# Shaping a nanobody against Cas2

The starting design is a 120-residue nanobody modelled against bacterial Cas2, a CRISPR-associated endoribonuclease. All three of its binding loops, the CDRs, meet the target.

Target sequence: MWVIAMFDLPTDTPKARKAYARFRKDLLEDGFTMMQYSVYSRHCASIENAEVHVKRMGAVVPAQGEVRFLTITDNQFGRIKVYVGKKRQPTTQSPSQLQLF

Starting nanobody: EVQLVESGGGVVQPGGSLRLSCAASGFTGAIINSYWYRQAAGIERELIARILLFGRTGYVDSVKGRFTISRDNSENTMYLQMNSLRAEDTGLYYCAKFIVFDNGDADLIWGQGTLVTVSS

Predicted starting complex, target first:
């Protein structure tokens, strides 16, 4: 299973920017890795394990912040289509390939 | 070098409308959040409108229902539509954008401001 976290946090004050940085650090410490800006993913051994990480990260969302979690299978994650510029790239990703992100 | 350029300020009568624009250029990375601030003479700069990464908007009470923030992400441009302008809306309007750069640094970047004058 893969958990994709997509967060939207305010940054209009120094306190809000510190909370933004802390939430990113908390994701990394919980085993998430950046896919792209504000989008992080974690491989989980089961749906039960995925739910643990979703609940943990949900509990630390900063004030006025929003986080969306999407749990998908390894097969669905491997089907993510990636386009760069005007070129389409193959969407062949596995757990070992993801370690290269 | 990152630059924010505001435009659309000017002199307008009470009850009139203006549309401000803020274009970002000169960086590699992502714009996360965008903000409009205003500064009247002798007053601290105040946040008046925001648009967050997922499109959630927020406004200070004094502009709710009159001002609308929007964006065009394909051109790194945001807008402030200001309707039903009042004399107390007179001031220097700043855009600000929180940007995460490709090297991982993040900062709130400011424009130079555009003047709005509401007078008869």

Every structure and effect on binding described here is computed, and none is measured. Numbering runs sequentially along each chain, without an antibody scheme. Target residues are labelled Cas2, and all others belong to the nanobody.

In CDR1, Ala30 rests on Cas2 Tyr37, while Asn33 and Tyr35 hydrogen-bond to the Cas2 loop spanning Leu9 to Asp12. In CDR2, Phe54 lies across Cas2 strands, and Arg50 and Arg56 form salt bridges. In CDR3, Phe98 and Leu108 meet a Cas2 helix, while Val100 and Asp102 touch Cas2 Tyr37. Each mutant is built from and compared with the baseline, the best design so far.

## 1. Ile32Val + Phe98Glu

Ile32 in CDR1 grazes Cas2 Tyr20, Tyr37 and Ser38, while Phe98 packs against Cas2 Thr11, Arg17 and Tyr20. The mutant ranks far worse and is discarded. No reliable pose emerges. Replacing a packed ring with a charge is a plausible cause, though the two mutations cannot be separated.

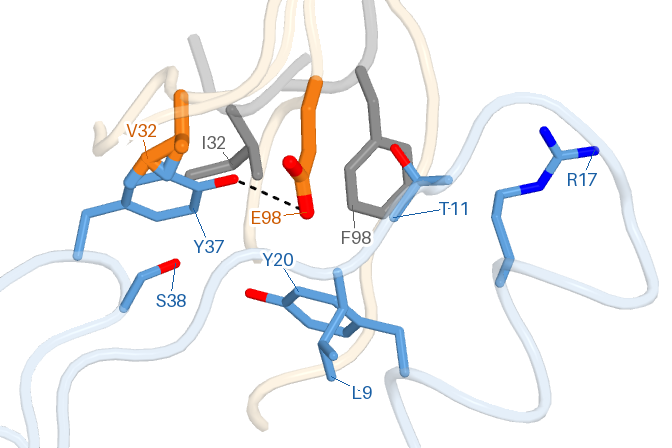
Ile32Val + Phe98Glu, with old side chains gray, new ones orange, and Cas2 residues including Thr11, Arg17 and Tyr20 blue. Each close-up shows one of several predicted models, with close polar atoms joined by dashes; the text follows the consensus of the predictions, so the two can differ.

## 2. Asp102Glu + Ala106Tyr

In CDR3, Asp102 hydrogen-bonds to Cas2 Tyr37 through both backbone and side chain, and Ala106 has no lasting contact. Predicted binding is stronger, making this the baseline.

Tyr106 packs against Cas2 Ala21, and the Gly104 backbone gains a hydrogen bond to Cas2 Arg24. Glu102 only brushes Cas2 Tyr37. A small alanine leaves room for a ring against a helix, so the new packing may outweigh the lost bonds, but neither mutation is tested alone.

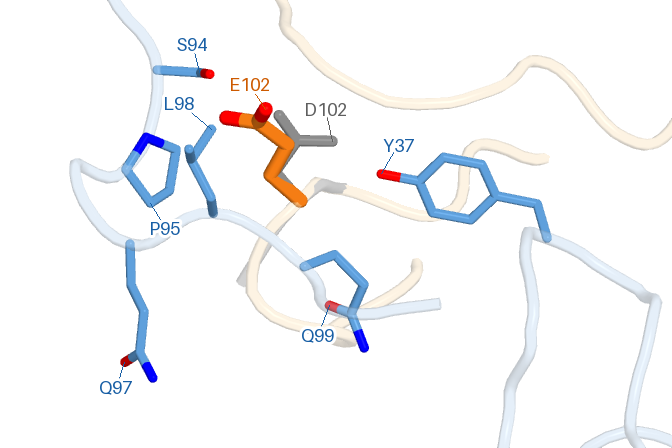
Asp102Glu near Cas2 Tyr37 and Gln97, with the old binder overlaid on the new pose.

## 3. Arg56His + Gly104Leu + Asp105Glu

Arg56 forms salt bridges with Cas2 Asp8 and Glu66 and bonds to the backbone of Cas2 Asp8 and Gln64. Gly104 bonds to Cas2 Arg24, while Asp105 has no regular partner. The result is a predicted gain, and all three mutations carry forward.

In a shifted pose, His56 hydrogen-bonds to Cas2 Glu66 and Glu105 remains free. Leu104 keeps the backbone bond and adds packing against Cas2 Met34. This pairing of nonpolar side chains may help offset the lost salt bridges.

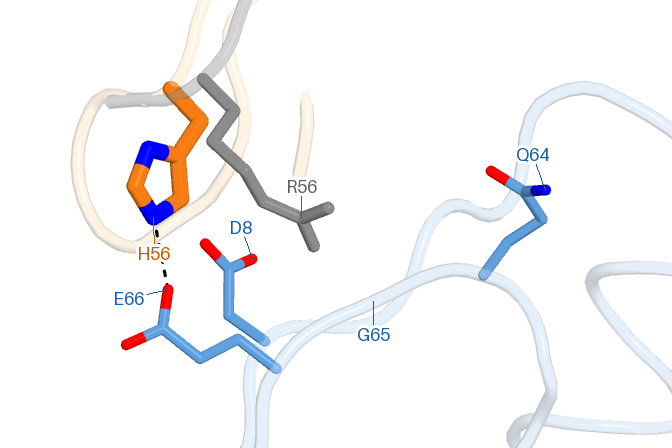
Arg56His beside Cas2 Asp8, Gln64 and Glu66.

## 4. Arg50Tyr

Arg50 in CDR2 now only skims Cas2 Pro10 and Asp12. Tyrosine makes a much poorer predicted binder, so arginine stays. Tyr50 finds no stable contact, the pose moves, and Leu52 loses its packing with Cas2 Pro10. Arginine may supply useful charge near Cas2 Asp12, or the rigid ring may disturb its neighbors.

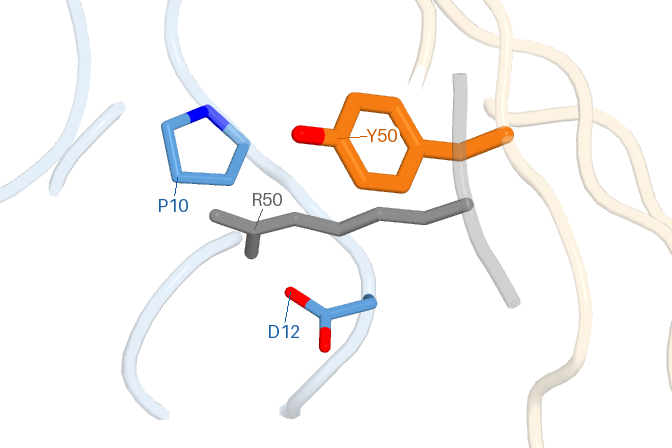
Arg50Tyr near Cas2 Pro10 and Asp12.

## 5. Glu102Asp + Leu104Gly + Glu105Asp

These CDR3 positions return to their starting residues. The Glu102 backbone currently bonds to Cas2 Tyr37, Leu104 engages Cas2 Arg24 and Met34, and Glu105 is unpaired. A large predicted loss follows, and the baseline stands.

The pose shifts, and Asp102 regains its side-chain bond to Cas2 Tyr37. Gly104, however, hardly reaches Cas2 Arg24 and leaves Cas2 Met34 behind, which may cost more than the restored bond returns.

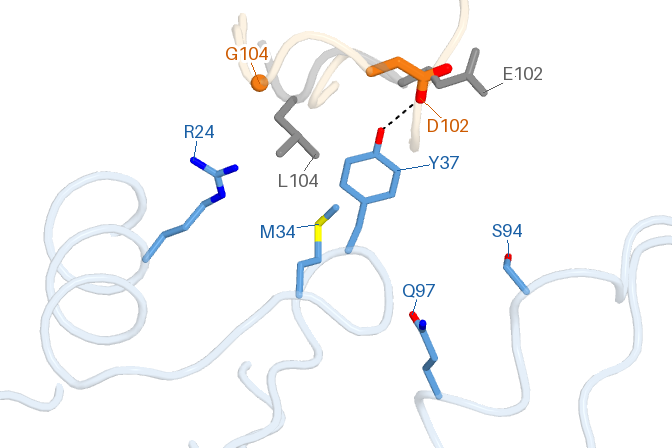
Glu102Asp + Leu104Gly with Cas2 Arg24, Met34 and Tyr37.

## 6. His56Arg + Leu104Gly + Tyr106Glu

His56 bonds to Cas2 Glu66, Leu104 contacts Cas2 Arg24 and Met34, and Tyr106 covers Cas2 Ala21. Predicted binding is much weaker, and nothing is kept.

Arg56 recovers its salt bridges, and Glu106 pairs with Cas2 Arg24 while lying against Cas2 Tyr20. Packing with Cas2 Met34 and Ala21 disappears. Charged groups must shed water to pair, so the bridges may be poor compensation.

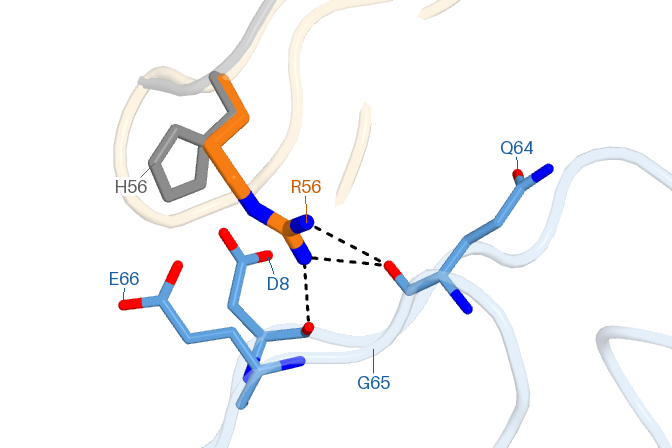
His56Arg alongside Cas2 Asp8, Gln64 and Glu66.

## 7. Leu53Arg + Gly55Asn + Leu108Arg

In CDR2, Leu53 holds Cas2 Asp8 by packing and a backbone bond, and Gly55 grazes the same residue. Leu108 leans on Cas2 Arg17. The combination is predicted to destabilize the complex greatly and is dropped.

Without a dependable pose, contacts cannot explain this. Repulsion between Arg108 and Cas2 Arg17 is one possibility, and distortion of CDR2 is another.

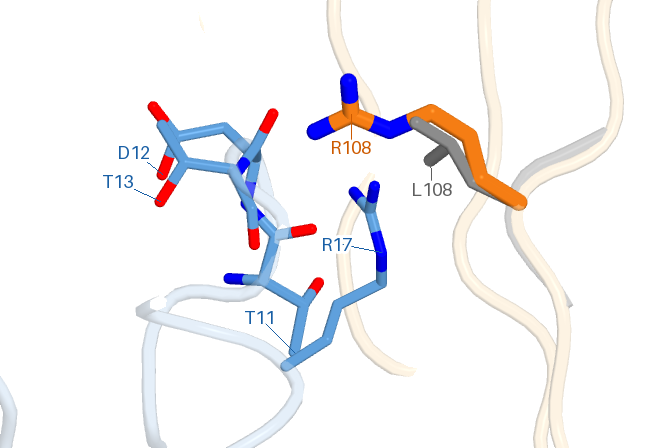
Leu108Arg near Cas2 Asp12 and Arg17, with the mutant overlaid on the baseline pose.

## 8. His56Arg + Tyr106Asp

With Leu104 retained, these mutations replace the partners of Cas2 Glu66 and Ala21, respectively. The mutant ranks far worse, leaving the baseline unchanged.

Arg56 again bridges to Cas2 Asp8 and Glu66, and Asp106 pairs with Cas2 Arg24. The pose moves, and Leu104 loses its backbone bond to that arginine. The acid may compete for it while also giving up the ring's packing, although Arg56 could contribute.

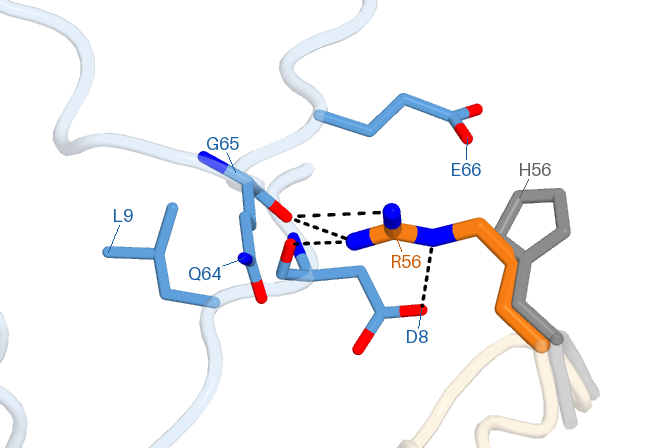
His56Arg among Cas2 Asp8, Leu9, Gln64 and Glu66.

## 9. Phe101Arg

Phe101 in CDR3 makes only glancing contact with Cas2 Tyr37. Its replacement brings a large predicted loss, so phenylalanine remains. The Arg101 backbone bonds to Cas2 Tyr37, but Asn33 loses contacts with Cas2 Thr11, and Leu53 its packing with Cas2 Asp8. The local contacts offer no explanation; perhaps the ring supports the shape of CDR3.

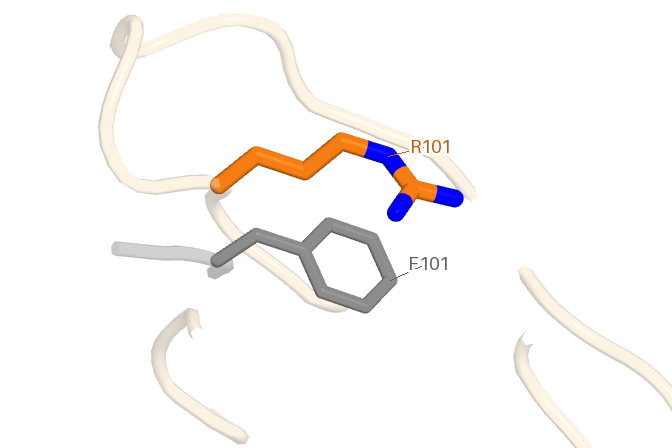
Phe101Arg, with no Cas2 residue near enough to draw.

## 10. Phe54Asn

Phe54 spreads over Cas2 Met6, Phe7, Asp8, Glu66 and Arg68, and its backbone bonds to Cas2 Asp8. The mutant is a far poorer predicted binder and is set aside. It has no trustworthy pose. A small polar amide probably cannot cover these strands as the broad ring does.

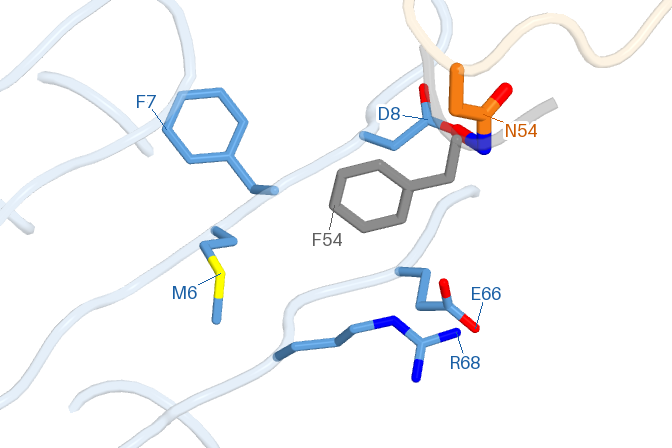
Phe54Asn with Cas2 Met6, Phe7, Asp8, Glu66 and Arg68.

## 11. Leu52Met

Leu52 in CDR2 sits against Cas2 Pro10. Methionine is predicted to stabilize the complex and joins the baseline.

Met52 packs along Cas2 Asp8, Leu9 and Pro10. As the pose adjusts, Asn33 trades a bond to the Cas2 Thr11 backbone for one to Cas2 Asp8, and Glu102 loses its backbone bond to Cas2 Tyr37. The longer, unbranched side chain probably follows this strand-to-loop junction more closely while staying nonpolar.

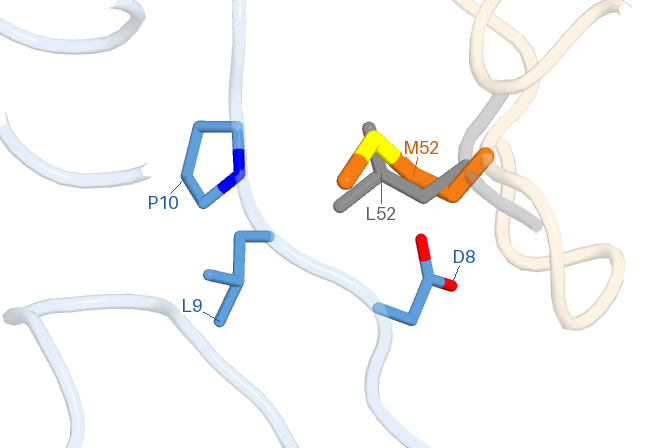
Leu52Met beside Cas2 Asp8, Leu9 and Pro10.

## 12. Ala30Gly + Ile31Phe + Leu108Asp

Ala30 touches Cas2 Tyr37, its CDR1 neighbor Ile31 has no consistent contact, and Leu108 rests on Cas2 Arg17. Predicted binding is far weaker, and the mutations are discarded.

Asp108 forms a salt bridge with Cas2 Arg17, but neither Gly30 nor Phe31 holds the target. In the altered pose, Asn33 and Tyr35 lose bonds to Cas2 Thr11. A loosened CDR1 may be responsible, though no single mutation can be blamed.

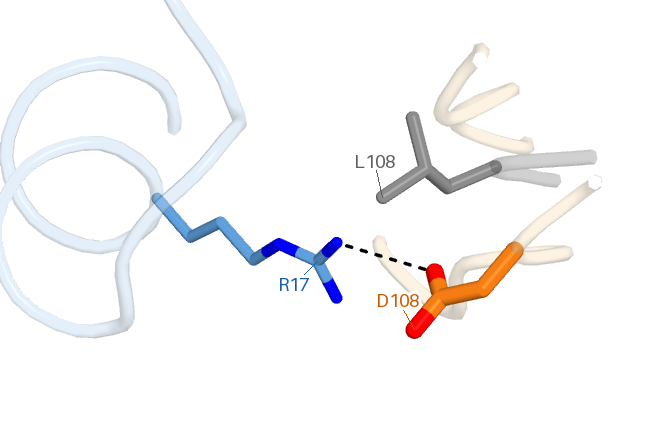
Leu108Asp beside Cas2 Arg17, with the old binder overlaid on the new pose.

## 13. Glu102Asp + Tyr106Asp

Glu102 lightly touches Cas2 Tyr37, and Tyr106 lies on Cas2 Ala21. This pair ranks much worse and is not kept.

Asp102 only brushes the target. Asp106 bridges to Cas2 Arg24, while Leu104 exchanges its contacts with Cas2 Arg24 and Met34 for Cas2 Leu28. An acid at 106 has repeatedly accompanied a loss, suggesting that the ring suits this helix better, though other mutations are always present.

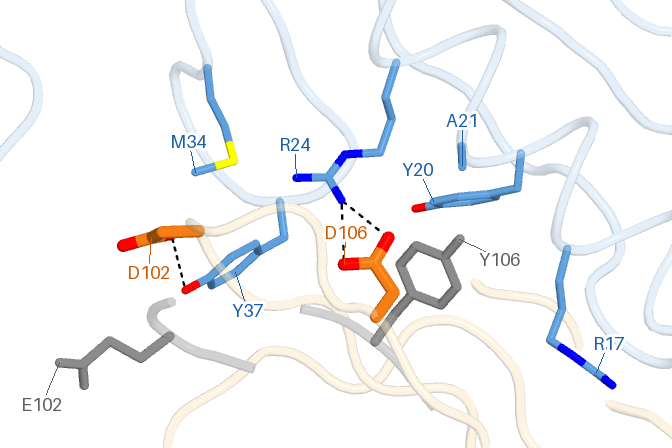
Glu102Asp + Tyr106Asp with Cas2 Ala21, Arg24, Met34 and Tyr37.

## 14. Ala30Gly

This removes only the methyl group from a residue packed against Cas2 Tyr37. The predicted loss is large, and alanine stays.

Gly30 scarcely reaches the ring, the pose shifts, and the nanobody's own framework Tyr37 loses its bond to the Cas2 Asp12 backbone. The methyl may help seat CDR1, or glycine may make the loop too flexible. Either could contribute to the result of mutant 12.

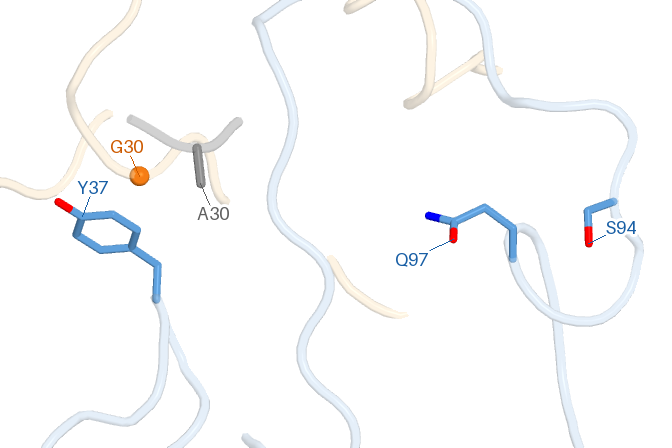
Ala30Gly near Cas2 Tyr37, Ser94 and Gln97.

## 15. Val100Gln + Glu102Phe

Val100 packs against Cas2 Tyr20 and Tyr37, and Glu102 skims the latter. Together the mutations give a much poorer predicted binder, so the baseline holds.

Both new residues pack against Cas2 Tyr37, but position 100 loses Cas2 Tyr20, and Leu104 loses its bond to Cas2 Arg24. Polar glutamine may suit these rings less than compact valine, or the bulky Phe102 may displace the loop.

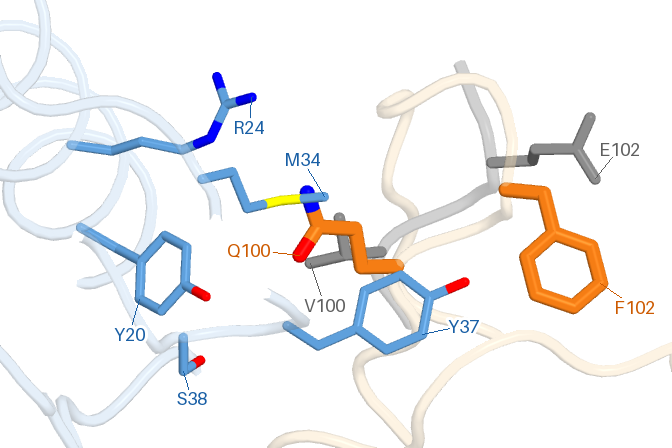
Val100Gln + Glu102Phe with Cas2 Tyr20, Arg24, Met34 and Tyr37.

## 16. Leu104Gly

Leu104 bonds to Cas2 Arg24 through its backbone and meets Cas2 Met34 with its side chain. With glycine, predicted binding is much weaker, and leucine is retained.

The backbone bond survives, but the packing is gone. This isolates the value of leucine, which probably comes from nonpolar contact and perhaps from restraining the loop, and it fits mutants 3, 5 and 6.

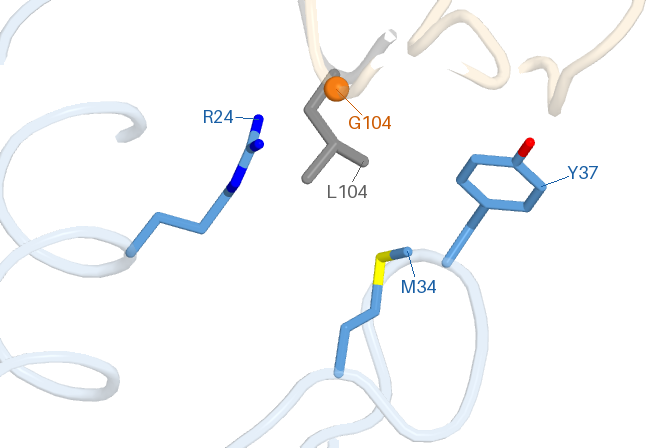
Leu104Gly beside Cas2 Arg24, Met34 and Tyr37.

## The resulting design

The best design carries Leu52Met + Arg56His + Asp102Glu + Gly104Leu + Asp105Glu + Ala106Tyr, from mutants 2, 3 and 11. It ranks far better than the start, with moderate confidence in its predicted interface.

Final nanobody: EVQLVESGGGVVQPGGSLRLSCAASGFTGAIINSYWYRQAAGIERELIARIMLFGHTGYVDSVKGRFTISRDNSENTMYLQMNSLRAEDTGLYYCAKFIVFENLEYDLIWGQGTLVTVSS

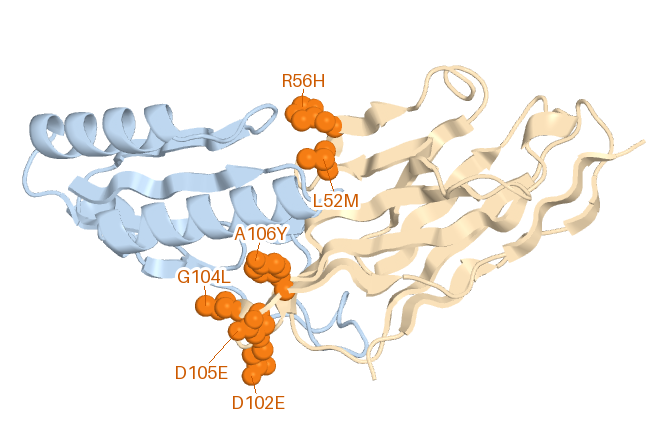
The final complex, with Cas2 pale blue, the nanobody pale orange, and side chains that differ from the start as orange spheres.

## What Cas2 wants from a binder

The predictions favor nonpolar packing around a set of hydrogen bonds. Single mutations give the firmest evidence: aromatic Phe54 on the Cas2 strands, flexible Met52 along Cas2 Asp8 to Pro10, hydrophobic Leu104 against Cas2 Met34, and small Ala30 on Cas2 Tyr37. They also favor keeping Arg50 and Phe101 despite their sparse contacts.

Tyr106, Phe98, Val100 and Leu108 supply rings and aliphatic groups along the Cas2 helix, and His56 bonds to Cas2 Glu66, but support for these comes only from combined mutations. Asn33 and Tyr35, never varied, provide hydrogen bonds around Cas2 Thr11.

The predictions disfavor glycine at 30 or 104 and a small polar residue at 54. Less certainly, they disfavor charges at 98, 106 or 108. Although this site offers many charged partners, every mutant that trades a packed side chain for a salt bridge ranks far worse.